# Substitutions in an antibody Fv against KhpA

The target is the RNA-binding protein KhpA from the Terrabacteria group: MEQLISYIVKSLVDNPEKVEITTENESEKVVIVRVVVDPSDLGKVIGKGGKIANSIRTIIKSASAKSGRRFIVKISE

The starting Fv, with heavy (HC) and light (LC) chains each numbered sequentially: VH: QVQLVQSGGGLVKPGGSLRLSCAASGFTFGYYYMSWIRQAPGKGLEWVSDIDALGLDIEYADFVKGRLTISRDNVKNSMYLHMNSLRVEDTAVYYCARGVNGFAVWGQGTLVTVSA VL: EIVMTQSPGTLSLSPGETATLSCRASQMANNKLLAWYQQRRGQAPRLLIYGASKRATDTPDRFRGSGSGTDFILTISRLEPEDFAVYYCQYVYGLRWTFGQGTKLEIK

This is the structural model for those sequences.
Amino acid sequence: MEQLISYIVKSLVDNPEKVEITTENESEKVVIVRVVVDPSDLGKVIGKGGKIANSIRTIIKSASAKSGRRFIVKISE
Amino acid sequence: QVQLVQSGGGLVKPGGSLRLSCAASGFTFGYYYMSWIRQAPGKGLEWVSDIDALGLDIEYADFVKGRLTISRDNVKNSMYLHMNSLRVEDTAVYYCARGVNGFAVWGQGTLVTVSA
Amino acid sequence: EIVMTQSPGTLSLSPGETATLSCRASQMANNKLLAWYQQRRGQAPRLLIYGASKRATDTPDRFRGSGSGTDFILTISRLEPEDFAVYYCQYVYGLRWTFGQGTKLEIK
């Protein structure tokens, strides 16, 4: 899951080398994925009205459906 | 210039309600996580709540127990803390702050005093 | 749950000296999620260090963050009068933010 999130985010930004991803288990069923991007790239990942961030979360929800785990994606600078 | 300007504090009795406001300028507000942090007189910093850029991911500290509600209005570039069922121990300066990987921008703070 | 414990509670030094402030996590912490703040009397907190060791905008070079795992250090070299303030470390664990209780750096 981390690799998928990394791939998507790095394809959207101008500074892929500054993308940092941290994963931790909140519980057996909940995984937190923190995505940090360069401040200049934040708008490229969030998008107008949050449309891109919302699409990313939808993709992750769909891709993780078989795992039985919920992924919480937190995107920030 | 990047700025957070706060308003809405005051003196209330226990059980009372207030709404705190935090108005943002100088940056694209709708891209950022926002937080409330409080500090009781003479005490340390205590995180209260955060809200994501979309208003969909909201978290609260355990002590909140449904009494405080964070919200945002990305059209007005503003964040709010709706405070209900206030207790004397909620007396503090309340700060709004921008960020997740460290709070880089802070409001000036708003004093809330809860006293009989 | 993670607890951030700062030491000492109060540190008394003179200008020109070096301050060493400690922040200890109750379990292994991710450096990327550790920050330090300065709060001068009567002011809002100011971000000094993020990612355990990266200086925030306008943080002077004399402020240095270091450490990993459970032990994190803020070092302030060549103390200036304006550096006498309270310092907080901060960590985010799971969905919650936690501050240490603070270290007061006061003039001797």

Every structure and effect described here comes from computational prediction rather than measurement.

## Step 1: HC Tyr31→His

HC Tyr31, in CDR-H1, lies against the target's helical residues Leu42, Gly43 and Ile46. Histidine ranks worse and is dropped. It reaches the same residues, but its smaller, more polar ring probably suits this hydrophobic patch less well.

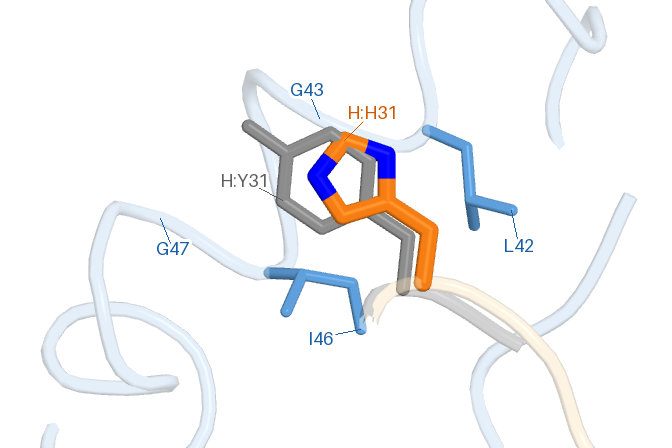
HC Tyr31→His, with the old side chain gray, the new one orange, and target Leu42, Gly43, Ile46 and Gly47 blue. In every panel, a dashed line is a polar contact in that particular model; the discussion ignores those that don't recur across predictions.

## Step 2: LC Val92→Asn

In CDR-L3, LC Val92 rests against Arg34 on a target strand. Predicted affinity is essentially unchanged, so the starting design remains the incumbent. Asparagine hydrogen-bonds to that arginine, perhaps just repaying the lost packing and the cost of desolvating an amide.

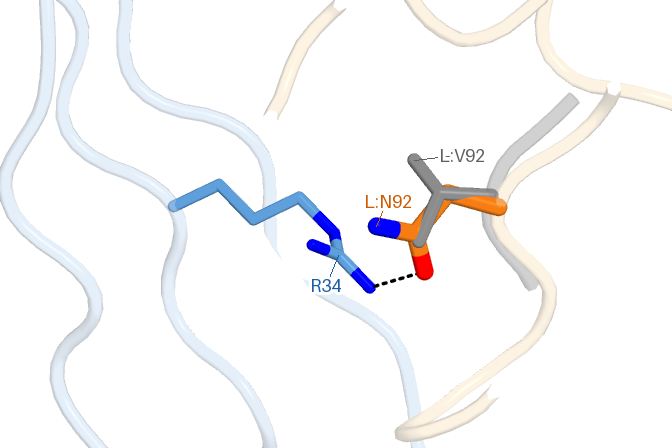
LC Val92→Asn beside target Arg34.

## Step 3: LC Tyr93→Phe

LC Tyr93 only grazes target Glu24. The variant ranks about the same and is not kept. Phenylalanine brushes target Glu24 and Arg34, and the missing hydroxyl seems to matter little.

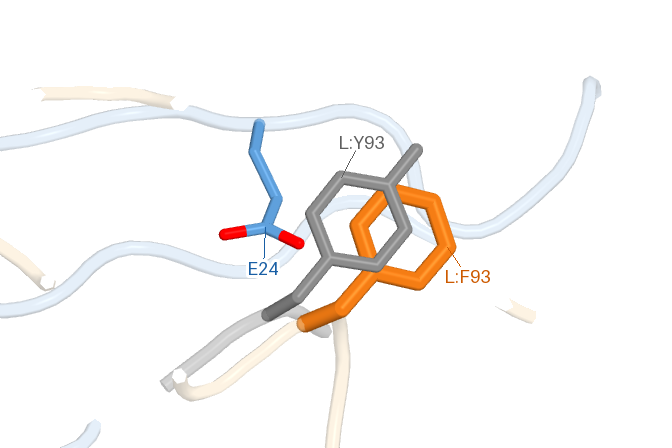
LC Tyr93→Phe beside target Glu24.

## Step 4: HC Leu54→Asp and LC Leu95→Glu

HC Leu54 meets Gly50 in a target loop, while LC Leu95 covers the target's strand residues Ile32 and Ile72. The pair is a large predicted loss and is discarded. The variant cannot be placed reliably, so its contacts are unknown. A carboxylate against the isoleucines would plausibly be costly, but either substitution could be responsible.

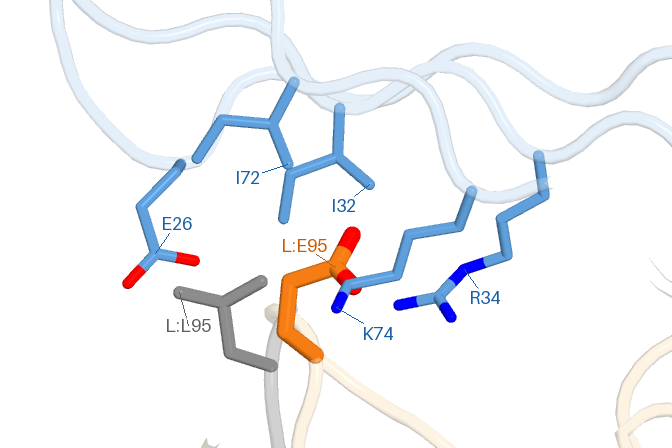
LC Leu95→Glu, overlaid on the earlier design's pose, with target Glu26, Ile32, Arg34, Ile72 and Lys74.

## Step 5: HC Asn101→Asp and LC Asn30→Gln

HC Asn101 lightly contacts target Val36 and Glu77, and LC Asn30 just reaches target Thr22. Predicted affinity is far lower, and the incumbent stands. Again, no trustworthy binding geometry emerges. Repulsion between the new aspartate and target Glu77 is possible, though the original contacts hardly explain so large an effect.

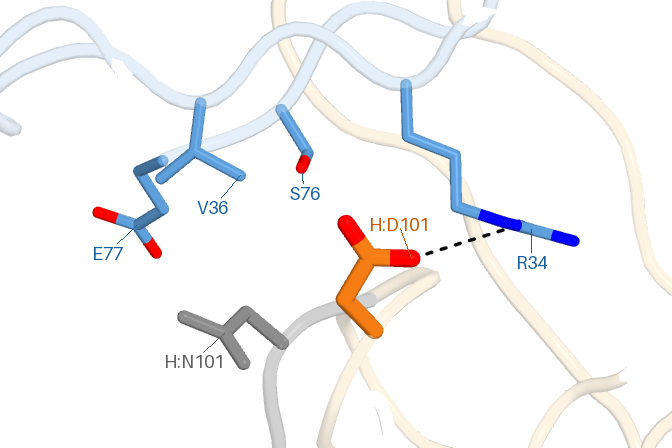
HC Asn101→Asp with target Arg34, Val36, Ser76 and Glu77.

## Step 6: HC Ala53→Pro and HC Leu54→Gly

In CDR-H2, HC Ala53 skims target Ile46, and HC Leu54 sits against target Gly50. Together the substitutions are predicted to stabilize the complex, and both enter the incumbent.

Proline now presses against target Ile46, glycine lightly touches target Gly49 and Gly50, and HC Tyr33 gains a hydrogen bond to target Arg57. Proline restricts the backbone while glycine permits unusual angles, so the pair may shape a turn that fits the target more closely. Their contributions cannot be separated here.

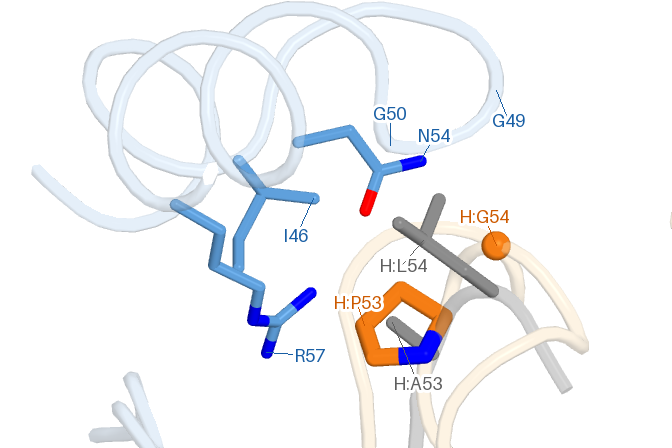
HC Ala53→Pro and HC Leu54→Gly with target Ile46, Gly49, Gly50, Asn54 and Arg57.

## Step 7: LC Trp97→Tyr

LC Trp97, in CDR-L3, has no consistent contact with the target. The tyrosine variant is a better predicted binder and becomes the incumbent. The new ring just reaches target Lys74, whose salt bridge switches from HC Asp57 to HC Asp50. A smaller aromatic may let that lysine settle more favorably.

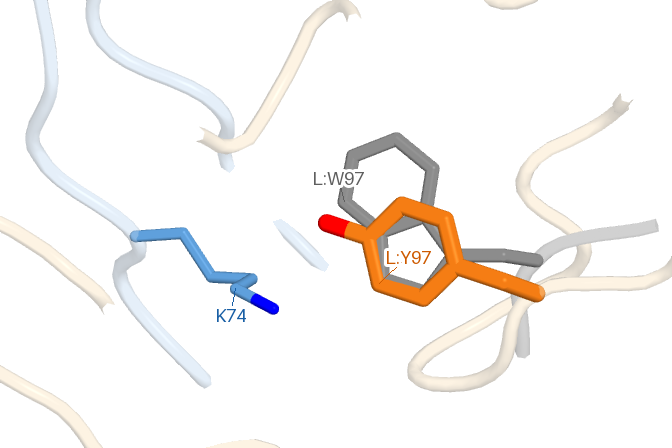
LC Trp97→Tyr beside target Lys74.

## Step 8: HC Tyr31→Trp and LC Lys32→Gly

HC Tyr31 covers target Leu42, Gly43 and Ile46, and LC Lys32 leans on target Thr22. The ranking hardly moves, and neither substitution is retained. Tryptophan covers the same patch, while glycine gives up the threonine contact. Both changes may be neutral, or their effects may cancel.

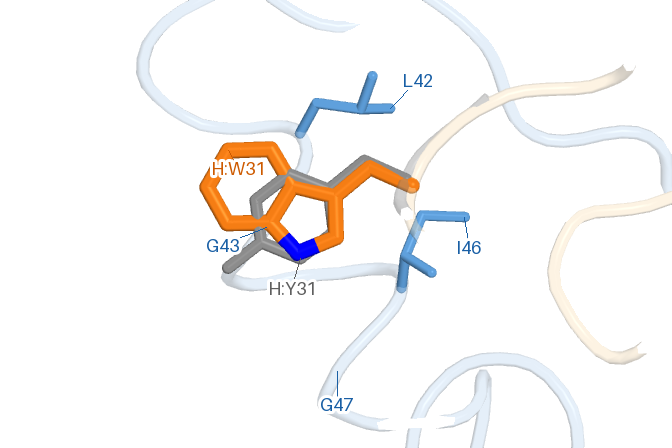
HC Tyr31→Trp with target Leu42, Gly43, Ile46 and Gly47.

## Step 9: HC Val100→Gly

HC Val100, in CDR-H3, sits against target Ser76. Glycine is predicted to destabilize the complex, so valine stays. Contact with the serine becomes marginal, and LC Lys32 leaves target Thr22. HC Tyr32 gains a hydrogen bond to target Glu77 and HC Asp57 a salt bridge to target Lys74, but these apparently cannot offset lost packing or a looser loop.

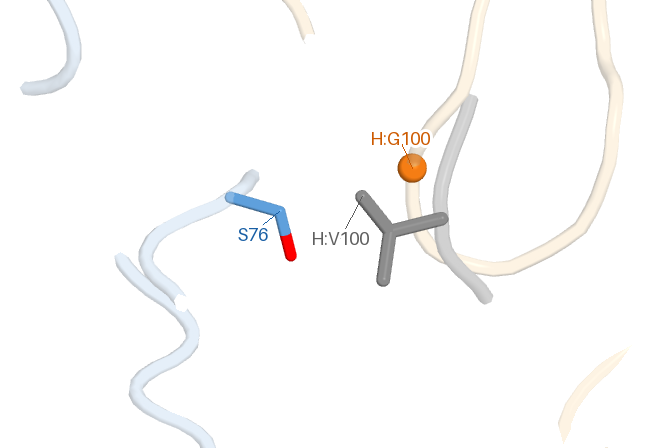
HC Val100→Gly beside target Ser76.

## Step 10: HC Val100→Ala

The same valine, still against target Ser76, is now trimmed to a methyl side chain. This is a predicted gain and is carried forward. Alanine only brushes target Ser76 and Glu77, and HC Asp50 loses its salt bridge to target Lys74, so the contacts do not explain the result. Alanine may relieve crowding by the branched valine without making the loop as flexible as glycine does.

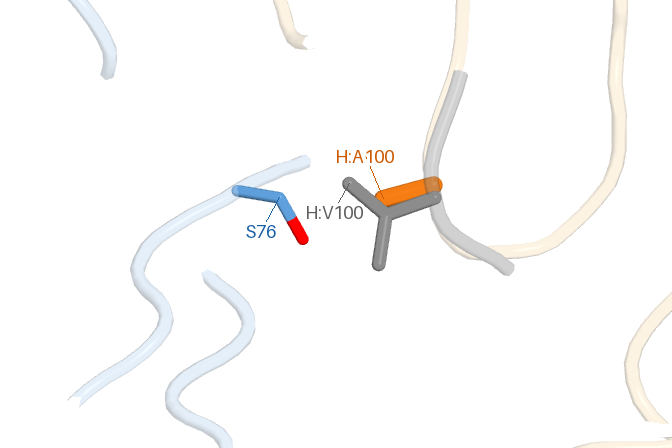
HC Val100→Ala beside target Ser76.

## Step 11: LC Leu33→Asp and LC Gly94→Phe

LC Leu33 lies along target Arg34, and the backbone of LC Gly94 hydrogen-bonds to target Glu24 and Arg34. The result is a poorer predicted binder, which is set aside.

Aspartate forms a salt bridge with target Arg34 but also approaches the like-charged Glu24. Phenylalanine spreads over target Glu24, Asn25, Glu26 and Ile32 without the earlier backbone bonds, and LC Tyr97 gains a hydrogen bond to target Lys74. Repulsion, the lost backbone bonds, or both may outweigh the additions.

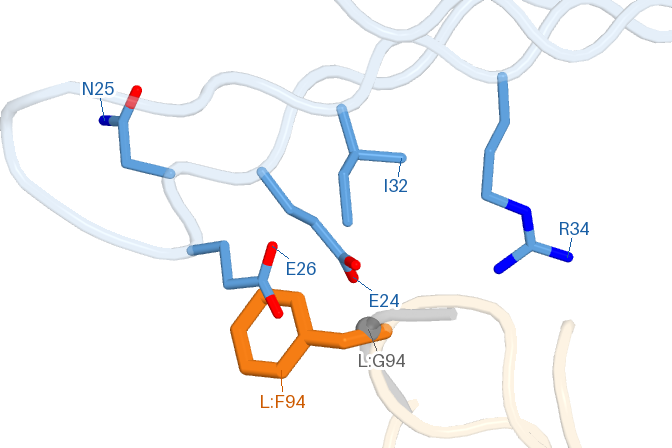
LC Gly94→Phe with target Glu24, Asn25, Glu26, Ile32 and Arg34.

## Step 12: HC Asp57→Tyr and HC Gly102→Arg

In the incumbent's model, HC Asp57 again forms a salt bridge with target Lys74, while HC Gly102 makes no persistent target contact. Predicted affinity is higher, and both substitutions are kept.

Tyrosine lies against target Arg57, and the new arginine just reaches target Glu77. Aromatic rings pair well with arginine, and positive charge near the glutamate could also help, so neither substitution can take sole credit.

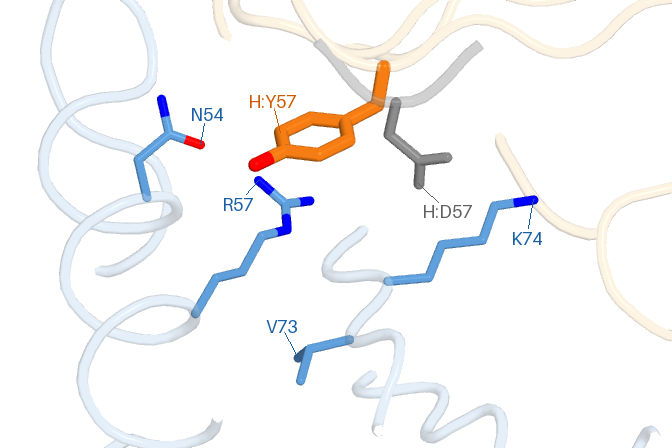
HC Asp57→Tyr with target Asn54, Arg57, Val73 and Lys74.

## Step 13: HC Leu56→His

HC Leu56 makes glancing contact with target Asn54. Histidine ranks level with the incumbent and is not adopted. It grazes target Gly49 instead, while target Arg57 loses its hydrogen bond with HC Tyr33 and its salt bridge with HC Asp52. Why these losses cost so little is unclear.

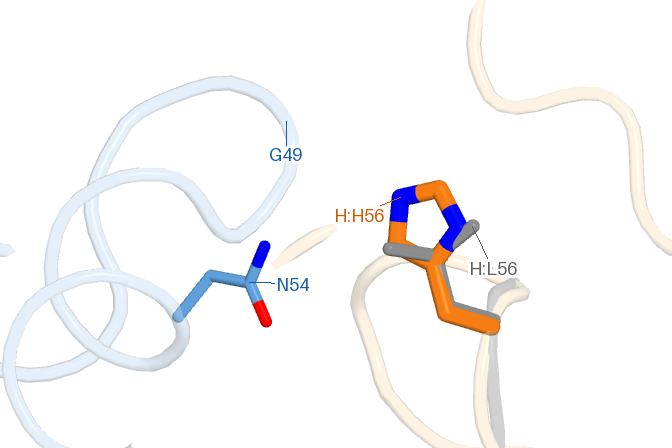
HC Leu56→His with target Gly49 and Asn54.

## Step 14: HC Leu56→Lys and LC Gly94→Asp

HC Leu56 skims target Asn54, and LC Gly94 bonds through its backbone to target Glu24 and Arg34. There is no clear predicted gain or loss, so the incumbent stays.

Lysine remains at the fringe. Aspartate keeps only the backbone bond to target Glu24 and lies against the like-charged Glu26. HC Tyr33 picks up contact with target Ser76, while HC Asp52 loses its bridge to target Arg57. These shifts may roughly balance.

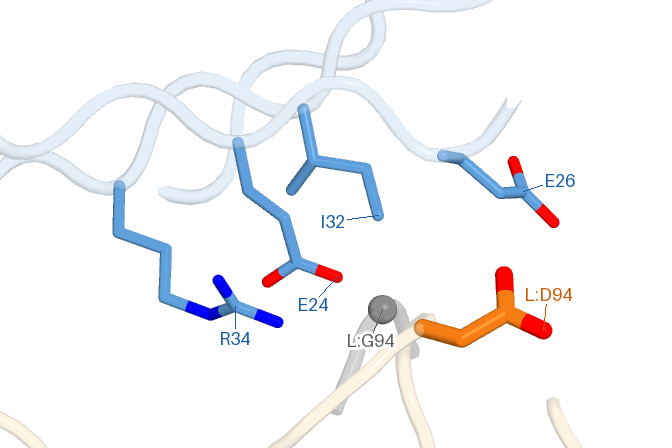
LC Gly94→Asp with target Glu24, Glu26, Ile32 and Arg34.

## Step 15: HC Pro53→Ala and LC Tyr97→Arg

HC Pro53 rests on target Ile46, and LC Tyr97 by now hydrogen-bonds to target Lys74. The variant ranks worse and is dropped.

Alanine keeps the isoleucine contact, but arginine brings positive charge close to target Arg34 and Lys74. HC Tyr33 loses its bond to target Arg57, although HC Tyr57 and LC Leu95 gain contacts with target Ile72 and Glu26, respectively. Repulsion is a likely contributor, and removing the proline may also matter.

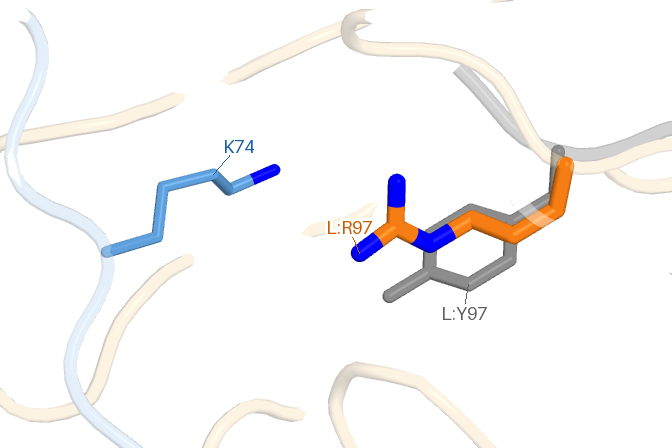
LC Tyr97→Arg beside target Lys74.

## Step 16: HC Tyr57→Lys

HC Tyr57 lies against target Arg57. Lysine leaves predicted affinity about where it was, and tyrosine is retained. Despite its charge, lysine rests against the same arginine, perhaps through its methylene groups, which suggests that a ring is not essential here.

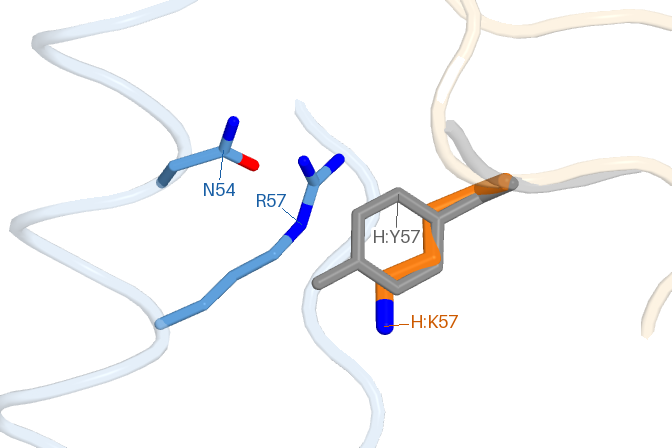
HC Tyr57→Lys with target Asn54 and Arg57.

## The final design

The last incumbent, from step 12, is the best overall and ranks far better than the start. It carries HC Ala53→Pro, Leu54→Gly, Asp57→Tyr, Val100→Ala and Gly102→Arg, plus LC Trp97→Tyr. Its interface is confidently predicted and includes the salt bridge from HC Asp50 to target Lys74, which comes and goes between models.

Final sequence: VH: QVQLVQSGGGLVKPGGSLRLSCAASGFTFGYYYMSWIRQAPGKGLEWVSDIDPGGLYIEYADFVKGRLTISRDNVKNSMYLHMNSLRVEDTAVYYCARGANRFAVWGQGTLVTVSA VL: EIVMTQSPGTLSLSPGETATLSCRASQMANNKLLAWYQQRRGQAPRLLIYGASKRATDTPDRFRGSGSGTDFILTISRLEPEDFAVYYCQYVYGLRYTFGQGTKLEIK

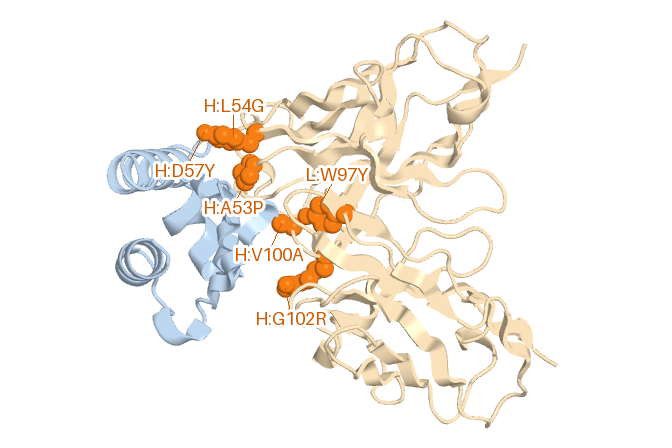
The final complex, with KhpA pale blue, the Fv pale orange and the substituted side chains as orange spheres.

## What KhpA wants from a binder

The predictions favor covering the target's hydrophobic patches. At its Leu42, Gly43 and Ile46, that means a large aromatic at HC 31, with the HC Pro53 and Gly54 pair alongside. Its Ile32 and Ile72 are covered by LC Leu95, which is probably best kept nonpolar.

Around the target's basic residues, the models favor acidic and tyrosine partners: HC Asp50, HC Tyr33 and LC Tyr97 for Lys74, and HC Asp52, HC Tyr33 and HC Tyr57 for Arg57, though lysine also serves at HC 57. Elsewhere, LC Leu33 and the LC Gly94 backbone meet target Arg34, LC Lys54 pairs with target Glu20, and HC Tyr32 spans target Leu42 and Glu77. At HC 100, alanine is preferred to valine.

The predictions disfavor histidine at HC 31 and glycine at HC 100. Less certainly, because the evidence comes from paired substitutions, they argue against acids facing the target's Ile32, Ile72 or Glu77, positive charge beside its Arg34 and Lys74, and giving up both backbone bonds at LC 94.